Client: The only tyrosine in the large ribosomal subunit protein uL29 from Holospora lies in a mostly helical site, along with leucines, acidic residues and an arginine. I have a nanobody design aimed there.

Target: MKSKQYLMSLASMSDKELFDELLELLKQKANFSFSRKKPQSEISSHRIRLLRRNVARLKMVMRQRKKEN

Starting nanobody: QVQLQESGGGLVQAGGSLRLSCTVSGRTFATDSLGWFRQAAGKGREFVAAMYGSSGSTYHTDSVKGRFTISKDSAKNTMYLQMNSLKPEDTAVYYCAHYPEFWISRVPALYDNWGQGTQVTVSS

Predicted complex (target, then binder):
Amino acid sequence: MKSKQYLMSLASMSDKELFDELLELLKQKANFSFSRKKPQSEISSHRIRLLRRNVARLKMVMRQRKKEN
Amino acid sequence: QVQLQESGGGLVQAGGSLRLSCTVSGRTFATDSLGWFRQAAGKGREFVAAMYGSSGSTYHTDSVKGRFTISKDSAKNTMYLQMNSLKPEDTAVYYCAHYPEFWISRVPALYDNWGQGTQVTVSS
Repeated sequence: MKSKQYLMSLASMSDKELFDELLELLKQKANFSFSRKKPQSEISSHRIRLLRRNVARLKMVMRQRKKEN
Repeated sequence: QVQLQESGGGLVQAGGSLRLSCTVSGRTFATDSLGWFRQAAGKGREFVAAMYGSSGSTYHTDSVKGRFTISKDSAKNTMYLQMNSLKPEDTAVYYCAHYPEFWISRVPALYDNWGQGTQVTVSS
């Protein structure tokens, strides 16, 4: 349910908005990767998997727009 | 069932300051993210600022960067938005919102709970 709403929202966003969202998610993904070397987080693998899936969804939408140009 | 209550809105002259509060109750995790959005009359909800989950890092949209500061008092379960150098274009209903993930998002549809909003009006 939330993933479908996310995809619909991404489809209506401008190219700049898509890029800004992707950049923010990639920053958070990178920050988490550094934190995993220090066991200071209780973030489950399920939540990390969701972050990765949303990055993939963003890239898919951006790729689709590039294909339409 | 997260519940959010904004307060601190009001009428202020351009150049003035306001501090908004968002009190959070109900079930949350320390890794959840909180954000501020605003909605001017006739427009959609615009992202303003957010606080990353347990890291405490913050992110502000370009139009408010340097003027607005987001902070949190964990003992009071309260998030704040300090708004300085207010401009008439900052006039809007301000909402706090909860996102149950450790990262932030600018996309309103991902936030699962919203406050009822507090009006900020900046006169010229």

How does it sit?

Consultant: Mostly through CDR3. Numbering each chain sequentially, the binder's Val107 and Leu110 touch that tyrosine, Tyr6, while its Trp103 lies against the target's Leu25, Leu50 and Leu51. Binder Ser105 and Arg106 hydrogen-bond to target Glu21, and binder Asp32 and Glu101 form salt bridges with target Arg47. The structures and binding changes all come from a computational model, not from measurement.

Client: Does the nanobody's binding survive Glu101→Ser + Trp103→Tyr + Pro108→Ile intact?

Consultant: Yes, and it is predicted to improve. Ser101 gives up the salt bridge to target Arg47. Tyr103 keeps two of the target's leucines and adds a hydrogen bond to its Asn54, which may suit a greasy patch with a polar edge. Ile108 only grazes target Ser9, and binder Tyr59 gains hydrogen bonds to target Glu21. This mutant becomes the current lead.

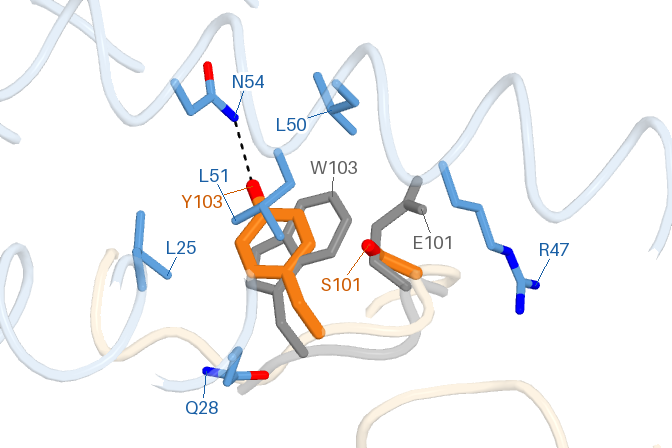
Trp103→Tyr and Glu101→Ser near target Leu25, Arg47, Leu51 and Asn54, with old side chains gray, new ones orange and target residues blue. These views use one predicted model apiece and draw its polar contacts as dashes; the text follows the consensus of the predictions, so the two can differ.

Client: Is it a worse binder than the current lead after Ser101→Arg + Tyr103→Asp + Arg106→Tyr + Asp112→Glu?

Consultant: Yes, far worse in the prediction, with no reliable pose. Asp103 would put a charge against the target's leucines, and Tyr106 cannot keep the salt bridge to target Asp20. Either could contribute.

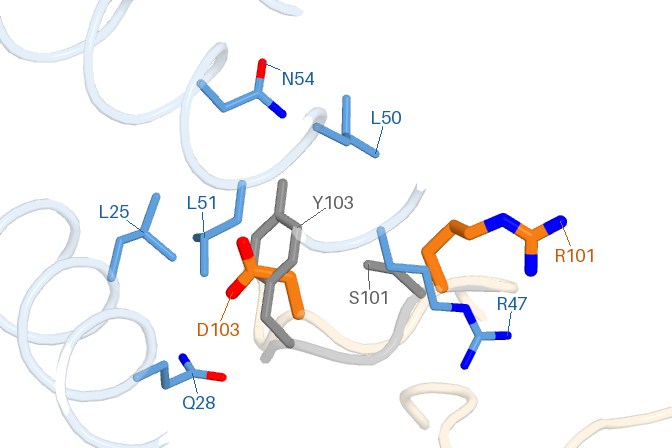
Tyr103→Asp and Ser101→Arg, laid onto the earlier pose, near target Leu25, Arg47 and Leu51.

Client: Is binding enhanced by Thr31→Val + Ile104→Phe + Arg106→Glu?

Consultant: No, predicted binding is greatly diminished, and the placement is uncertain. Arg106 lies among the target's Glu17, Asp20 and Glu21, so a glutamate there probably meets repulsion. Phe104 also adds bulk beside target Gln28.

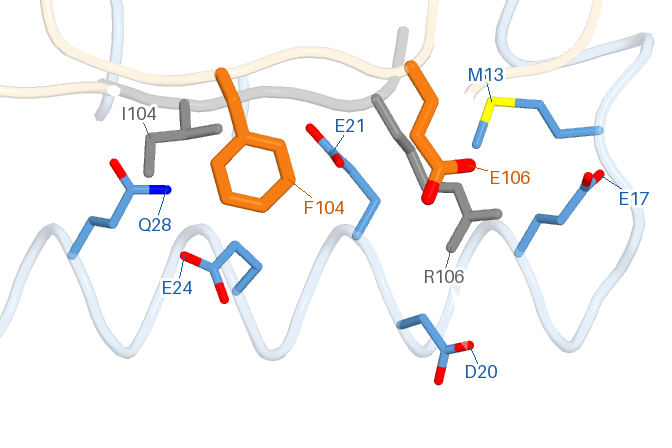
Arg106→Glu and Ile104→Phe, laid onto the earlier pose, near target Glu17, Asp20, Glu21 and Gln28.

Client: If we make Tyr103→Trp + Ile104→Gly + Leu110→Ala, do we lose affinity?

Consultant: Yes, predicted affinity falls, and no pose is convincing. Gly104 and Ala110 strip away side chains that rest on the target's Gln28 and Tyr6, while Trp103 removes the hydroxyl near its Asn54.

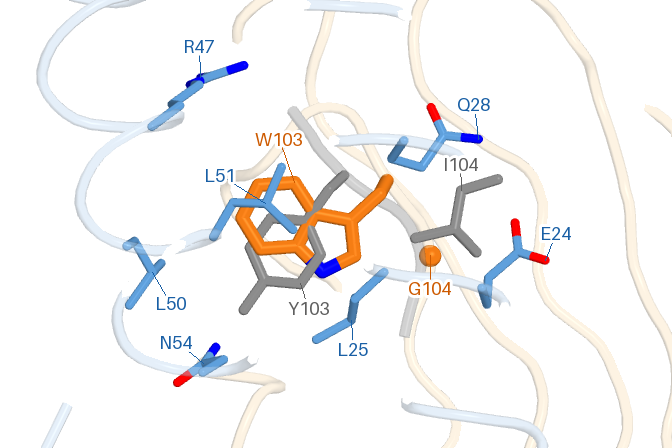
Tyr103→Trp and Ile104→Gly near target Leu25, Gln28 and Asn54.

Client: Does binding survive Ser55→Asp + Arg106→Asn?

Consultant: No, it weakens sharply in the model, which cannot place this mutant with confidence. Asn106 forfeits the salt bridge to target Asp20. Ser55, in CDR2, has no steady contact, but aspartate there adds negative charge to a binder facing an acidic helix. I cannot separate the two.

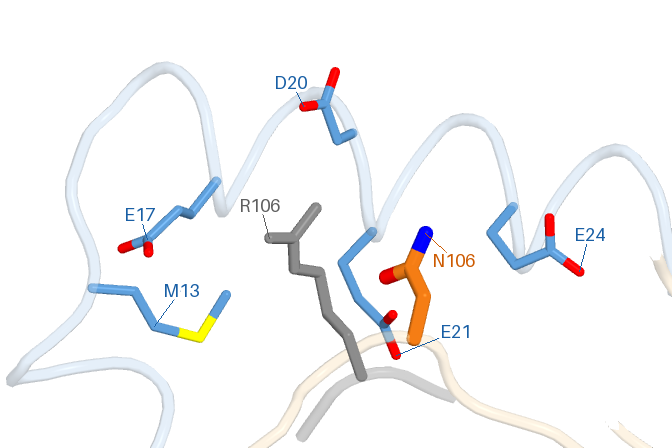
Arg106→Asn near target Met13, Glu17, Asp20 and Glu21.

Client: Is the binder worse after Thr31→Tyr + Tyr59→Arg + Phe102→Leu + Arg106→Lys?

Consultant: Yes, it is expected to bind worse, with no dependable pose. Lys106 keeps the charge, but Arg59 replaces a tyrosine that hydrogen-bonds to target Glu21, and Leu102 replaces a ring lying against target Phe32, Arg47 and Ile48.

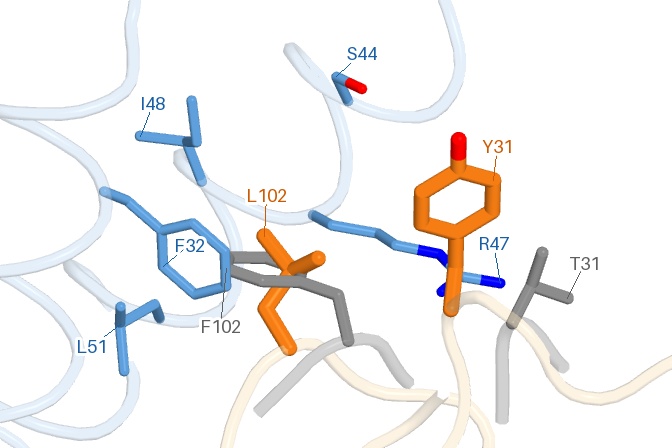
Phe102→Leu and Thr31→Tyr near target Phe32, Arg47 and Ile48.

Client: Does Tyr99→Asn + Arg106→Asn enhance binding?

Consultant: Yes, predicted binding is enhanced, and this becomes the current lead. Asn106 loses the salt bridge but keeps the backbone hydrogen bond to target Glu21 and adds a bond to the backbone of target Glu17. Position 99 makes no steady contact either way, so it may act through loop shape. Since Asn106 also appears in the much weaker Ser55→Asp mutant, its partner mutation evidently matters.

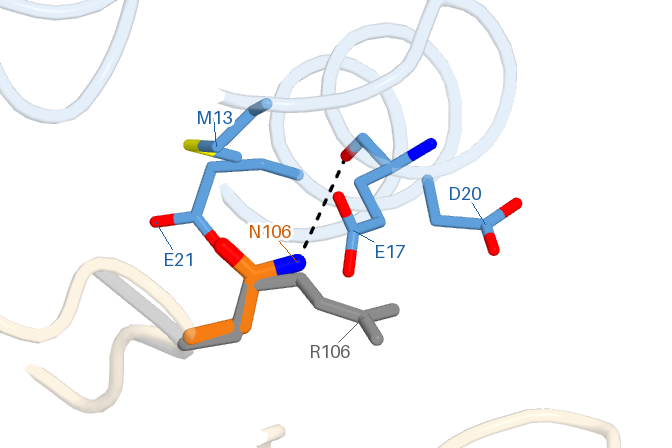
Arg106→Asn beside target Glu17, Asp20 and Glu21.

Client: Do we lose affinity with Ser33→Val + Tyr52→Asp + Phe102→Gly + Ile104→Leu?

Consultant: No, we gain it in the prediction, so all four carry forward. Gly102 sheds the ring's contacts with the target's Ile43, His46, Arg47 and Leu50, keeping only a backbone hydrogen bond to Arg47. Asp52 also leaves that arginine, Val33 has no steady contact, and Leu104 holds target Gln28 as isoleucine does. The contacts don't explain the gain.

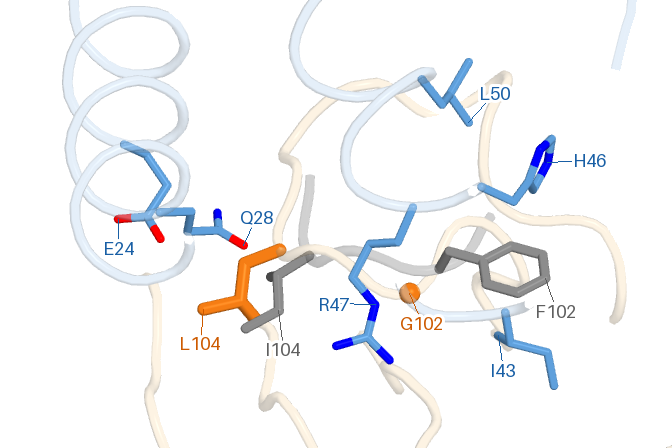
Ile104→Leu and Phe102→Gly near target Gln28, Ile43, His46 and Arg47.

Client: Does binding come through Ser101→Lys + Tyr103→Phe + Val107→Ala intact?

Consultant: No, modelled binding weakens greatly. Phe103 still touches target leucines but cannot hydrogen-bond to target Asn54. Where Val107 contacts the target's Tyr6, Leu10, Met13 and Glu21, alanine reaches only Tyr6. Lys101 picks up target Met1 and Leu50, apparently too little to compensate.

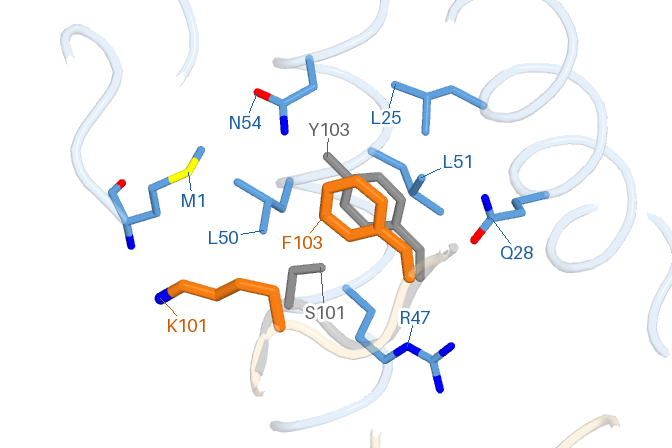
Tyr103→Phe and Ser101→Lys near target Met1, Leu25, Leu50 and Asn54.

Client: Is it a worse binder than the current lead after Ser105→Glu + Val107→Thr?

Consultant: Yes, much worse by prediction, and its position is unresolved. Ser105 hydrogen-bonds to target Glu21, which a glutamate would probably repel. Thr107 keeps valine's shape but brings a hydroxyl into a largely nonpolar patch.

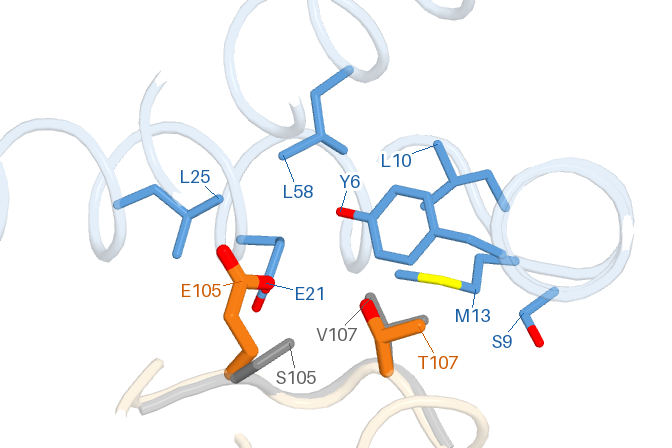
Val107→Thr and Ser105→Glu, laid onto the earlier pose, near target Tyr6, Leu10, Met13 and Glu21.

Client: Is binding enhanced by Tyr59→Met + Tyr103→Leu + Ile108→Val?

Consultant: No, it is essentially unaltered in the model, and the current lead stays. Met59 trades hydrogen bonds to target Glu21 for contact with target Asp20 and Glu24. Leu103 loses the bond to target Asn54 but nestles against the target's Arg47, Leu50 and Leu51. Val108 still just brushes target Ser9. Nonpolar contact can apparently stand in for both tyrosines.

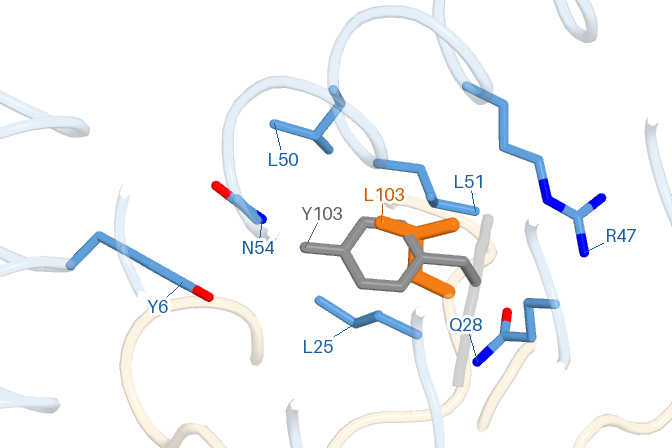
Tyr103→Leu near target Arg47, Leu50, Leu51 and Asn54.

Client: If we make Tyr59→Lys + Ser101→Gln + Tyr103→Val + Leu104→Lys, does affinity drop?

Consultant: Yes, computed affinity falls steeply, leaving no trustworthy pose. Valine may be too short to reach the target's leucines, and two lysines replace side chains that lie against its Glu21, Glu24 and Gln28. Adding positive charge near the acidic helix does not seem sufficient.

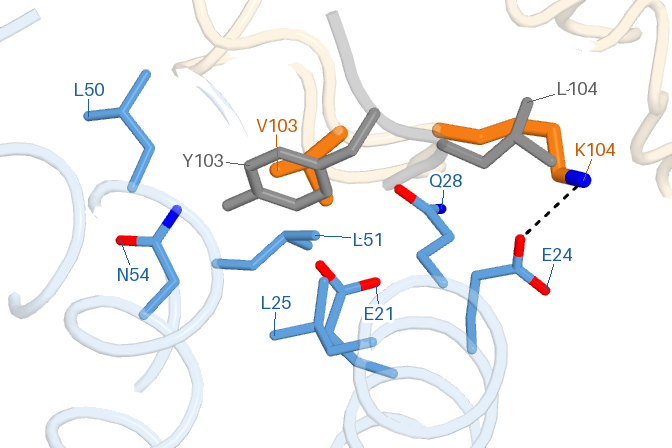
Tyr103→Val and Leu104→Lys near target Glu24, Leu25, Gln28 and Leu51.

Client: Does binding survive Ser101→Glu + Tyr103→Trp + Asn106→Arg + Val107→Asp?

Consultant: No, it is predicted to weaken severely, without a settled pose. Three of these restore starting residues. The newcomer, Asp107, would put a negative charge against the target's Leu10, Met13 and Glu21, which makes it a plausible suspect.

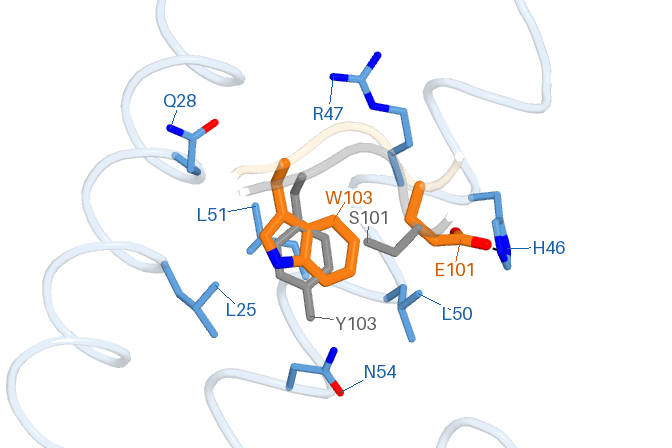
Tyr103→Trp and Ser101→Glu near target Leu25, Arg47, Leu50 and Asn54.

Client: Is the binder worse after Tyr103→Phe + Leu104→Ile + Ser105→Gly + Asn106→Glu?

Consultant: Yes, it is expected to bind far worse, and the model finds no firm placement. Phe103 and Gly105 remove hydroxyls that bond to the target's Asn54 and Glu21, and Glu106 brings an acid to its acidic helix. Ile104 appears in earlier leads, so it is less suspect.

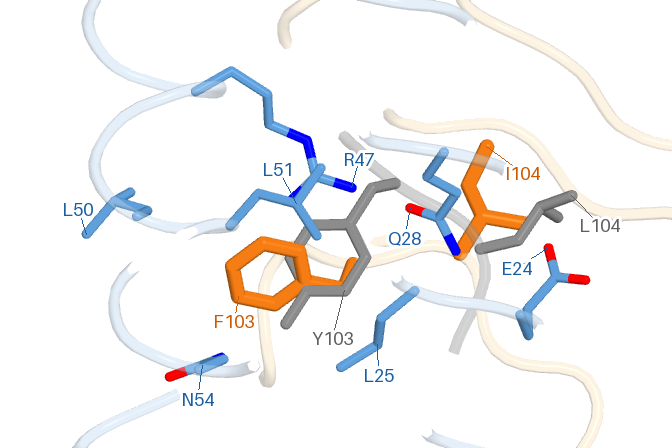
Tyr103→Phe and Leu104→Ile near target Leu25, Gln28 and Asn54.

Client: Does Tyr59→Phe + Ser105→Leu + Leu110→Val enhance binding?

Consultant: No, modelled binding is heavily diminished, and the pose is in doubt. Two hydroxyls that bond to target Glu21 disappear together, and Val110 has less reach toward target Tyr6. Since the Met59 mutant holds up without its hydroxyl, I suspect positions 105 and 110 more.

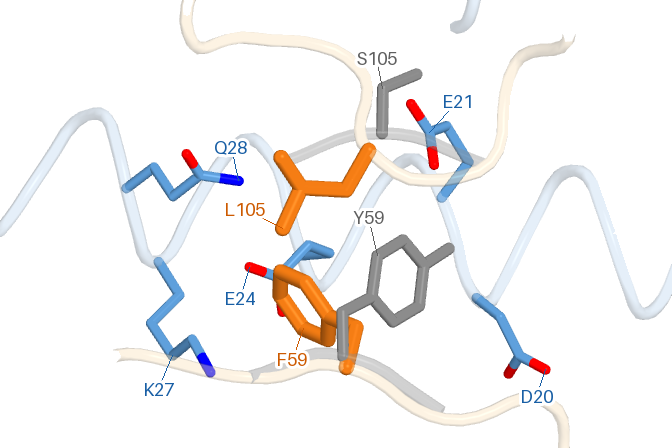
Tyr59→Phe and Ser105→Leu, laid onto the earlier pose, near target Asp20, Glu21 and Glu24.

Client: Do we lose affinity with Asp32→Gln + Asn106→Arg?

Consultant: No, the prediction is a gain, making this the current lead. Arg106 keeps the backbone bond to target Glu21, lies along target Met13 and forms a salt bridge with target Glu17, as suits a long, positive side chain. Position 32 has no steady contact before or after, though removing its charge may help too.

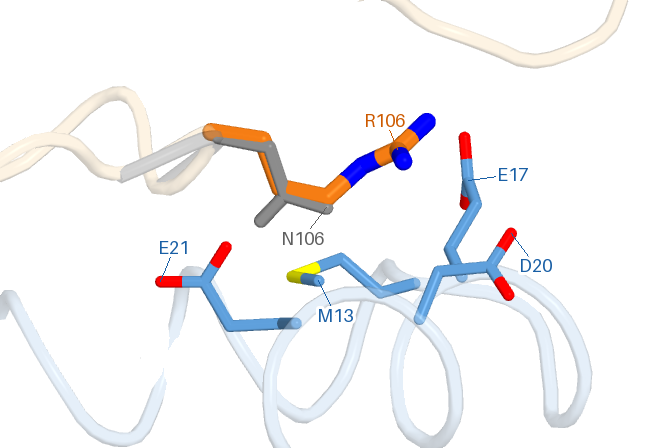
Asn106→Arg beside target Met13, Glu17 and Glu21.

Client: Does binding survive Ser101→Asp + Tyr103→His + Val107→Ile + Leu110→Thr intact?

Consultant: No, predicted binding weakens a great deal. His103 keeps the bond to target Asn54 but loses target Leu25. Asp101 touches target Leu50, Ile107 retains valine's partners, and Thr110 meets target Met1 and Tyr6. So much is preserved that the contacts explain little, although greater polarity against nonpolar surfaces may cost something.

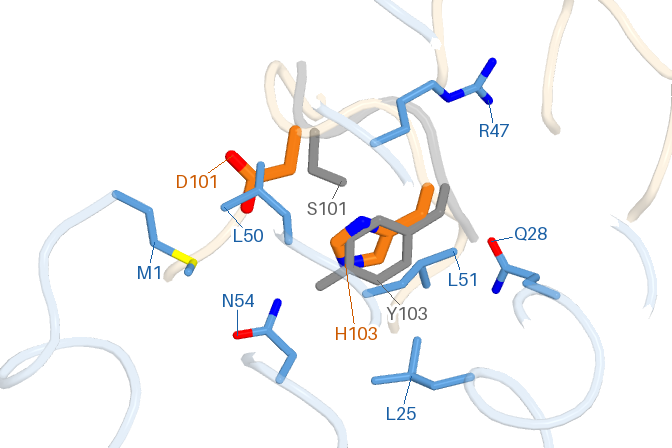
Tyr103→His and Ser101→Asp near target Leu25, Leu50, Leu51 and Asn54.

Client: Which design is best overall?

Consultant: The lead that results from Asp32→Gln + Asn106→Arg. It is predicted to bind far better than the start, with a confidently modelled interface.

Final nanobody: QVQLQESGGGLVQAGGSLRLSCTVSGRTFATQVLGWFRQAAGKGREFVAAMDGSSGSTYHTDSVKGRFTISKDSAKNTMYLQMNSLKPEDTAVYYCAHNPSGYLSRVIALYDNWGQGTQVTVSS

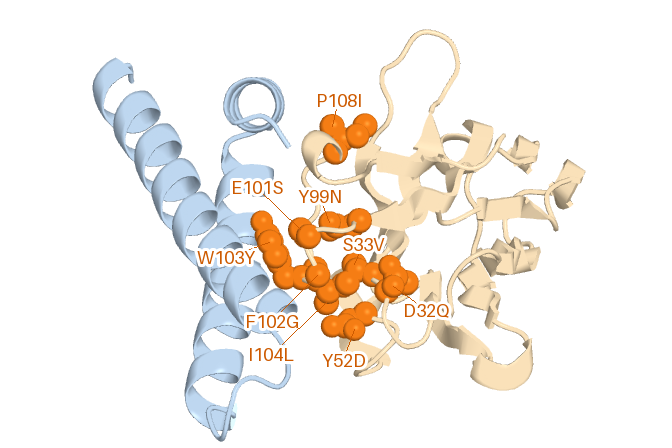
The whole final complex, target pale blue and binder pale orange, with side chains that differ from the start as orange spheres.

Client: What does this target want from a binder?

Consultant: The predictions favor a CDR3 spanning two nonpolar patches and an acidic helix. Position 103 should cover the target's Leu50 and Leu51, with tyrosine also reaching Leu25 and Asn54, and leucine tolerated in one combination. Val107 and Leu110 suit the patch around target Tyr6. Leucine or isoleucine at 104 goes with a backbone bond to target Gln28.

Target Glu21 takes hydrogen bonds from the binder's Ser105, Tyr59 and the backbone at 106, where arginine or asparagine can serve, depending on the other mutations. The binder's framework Asp62 adds a salt bridge to target Lys16, though it sits near the like-charged Asp20. The starting salt bridges to target Arg47 appear dispensable.

The predictions disfavor acids at 105 through 107, small or charged residues at 103, and shorter or more polar ones at 107 and 110. Every mutant changes several positions at once, so these preferences remain inferences.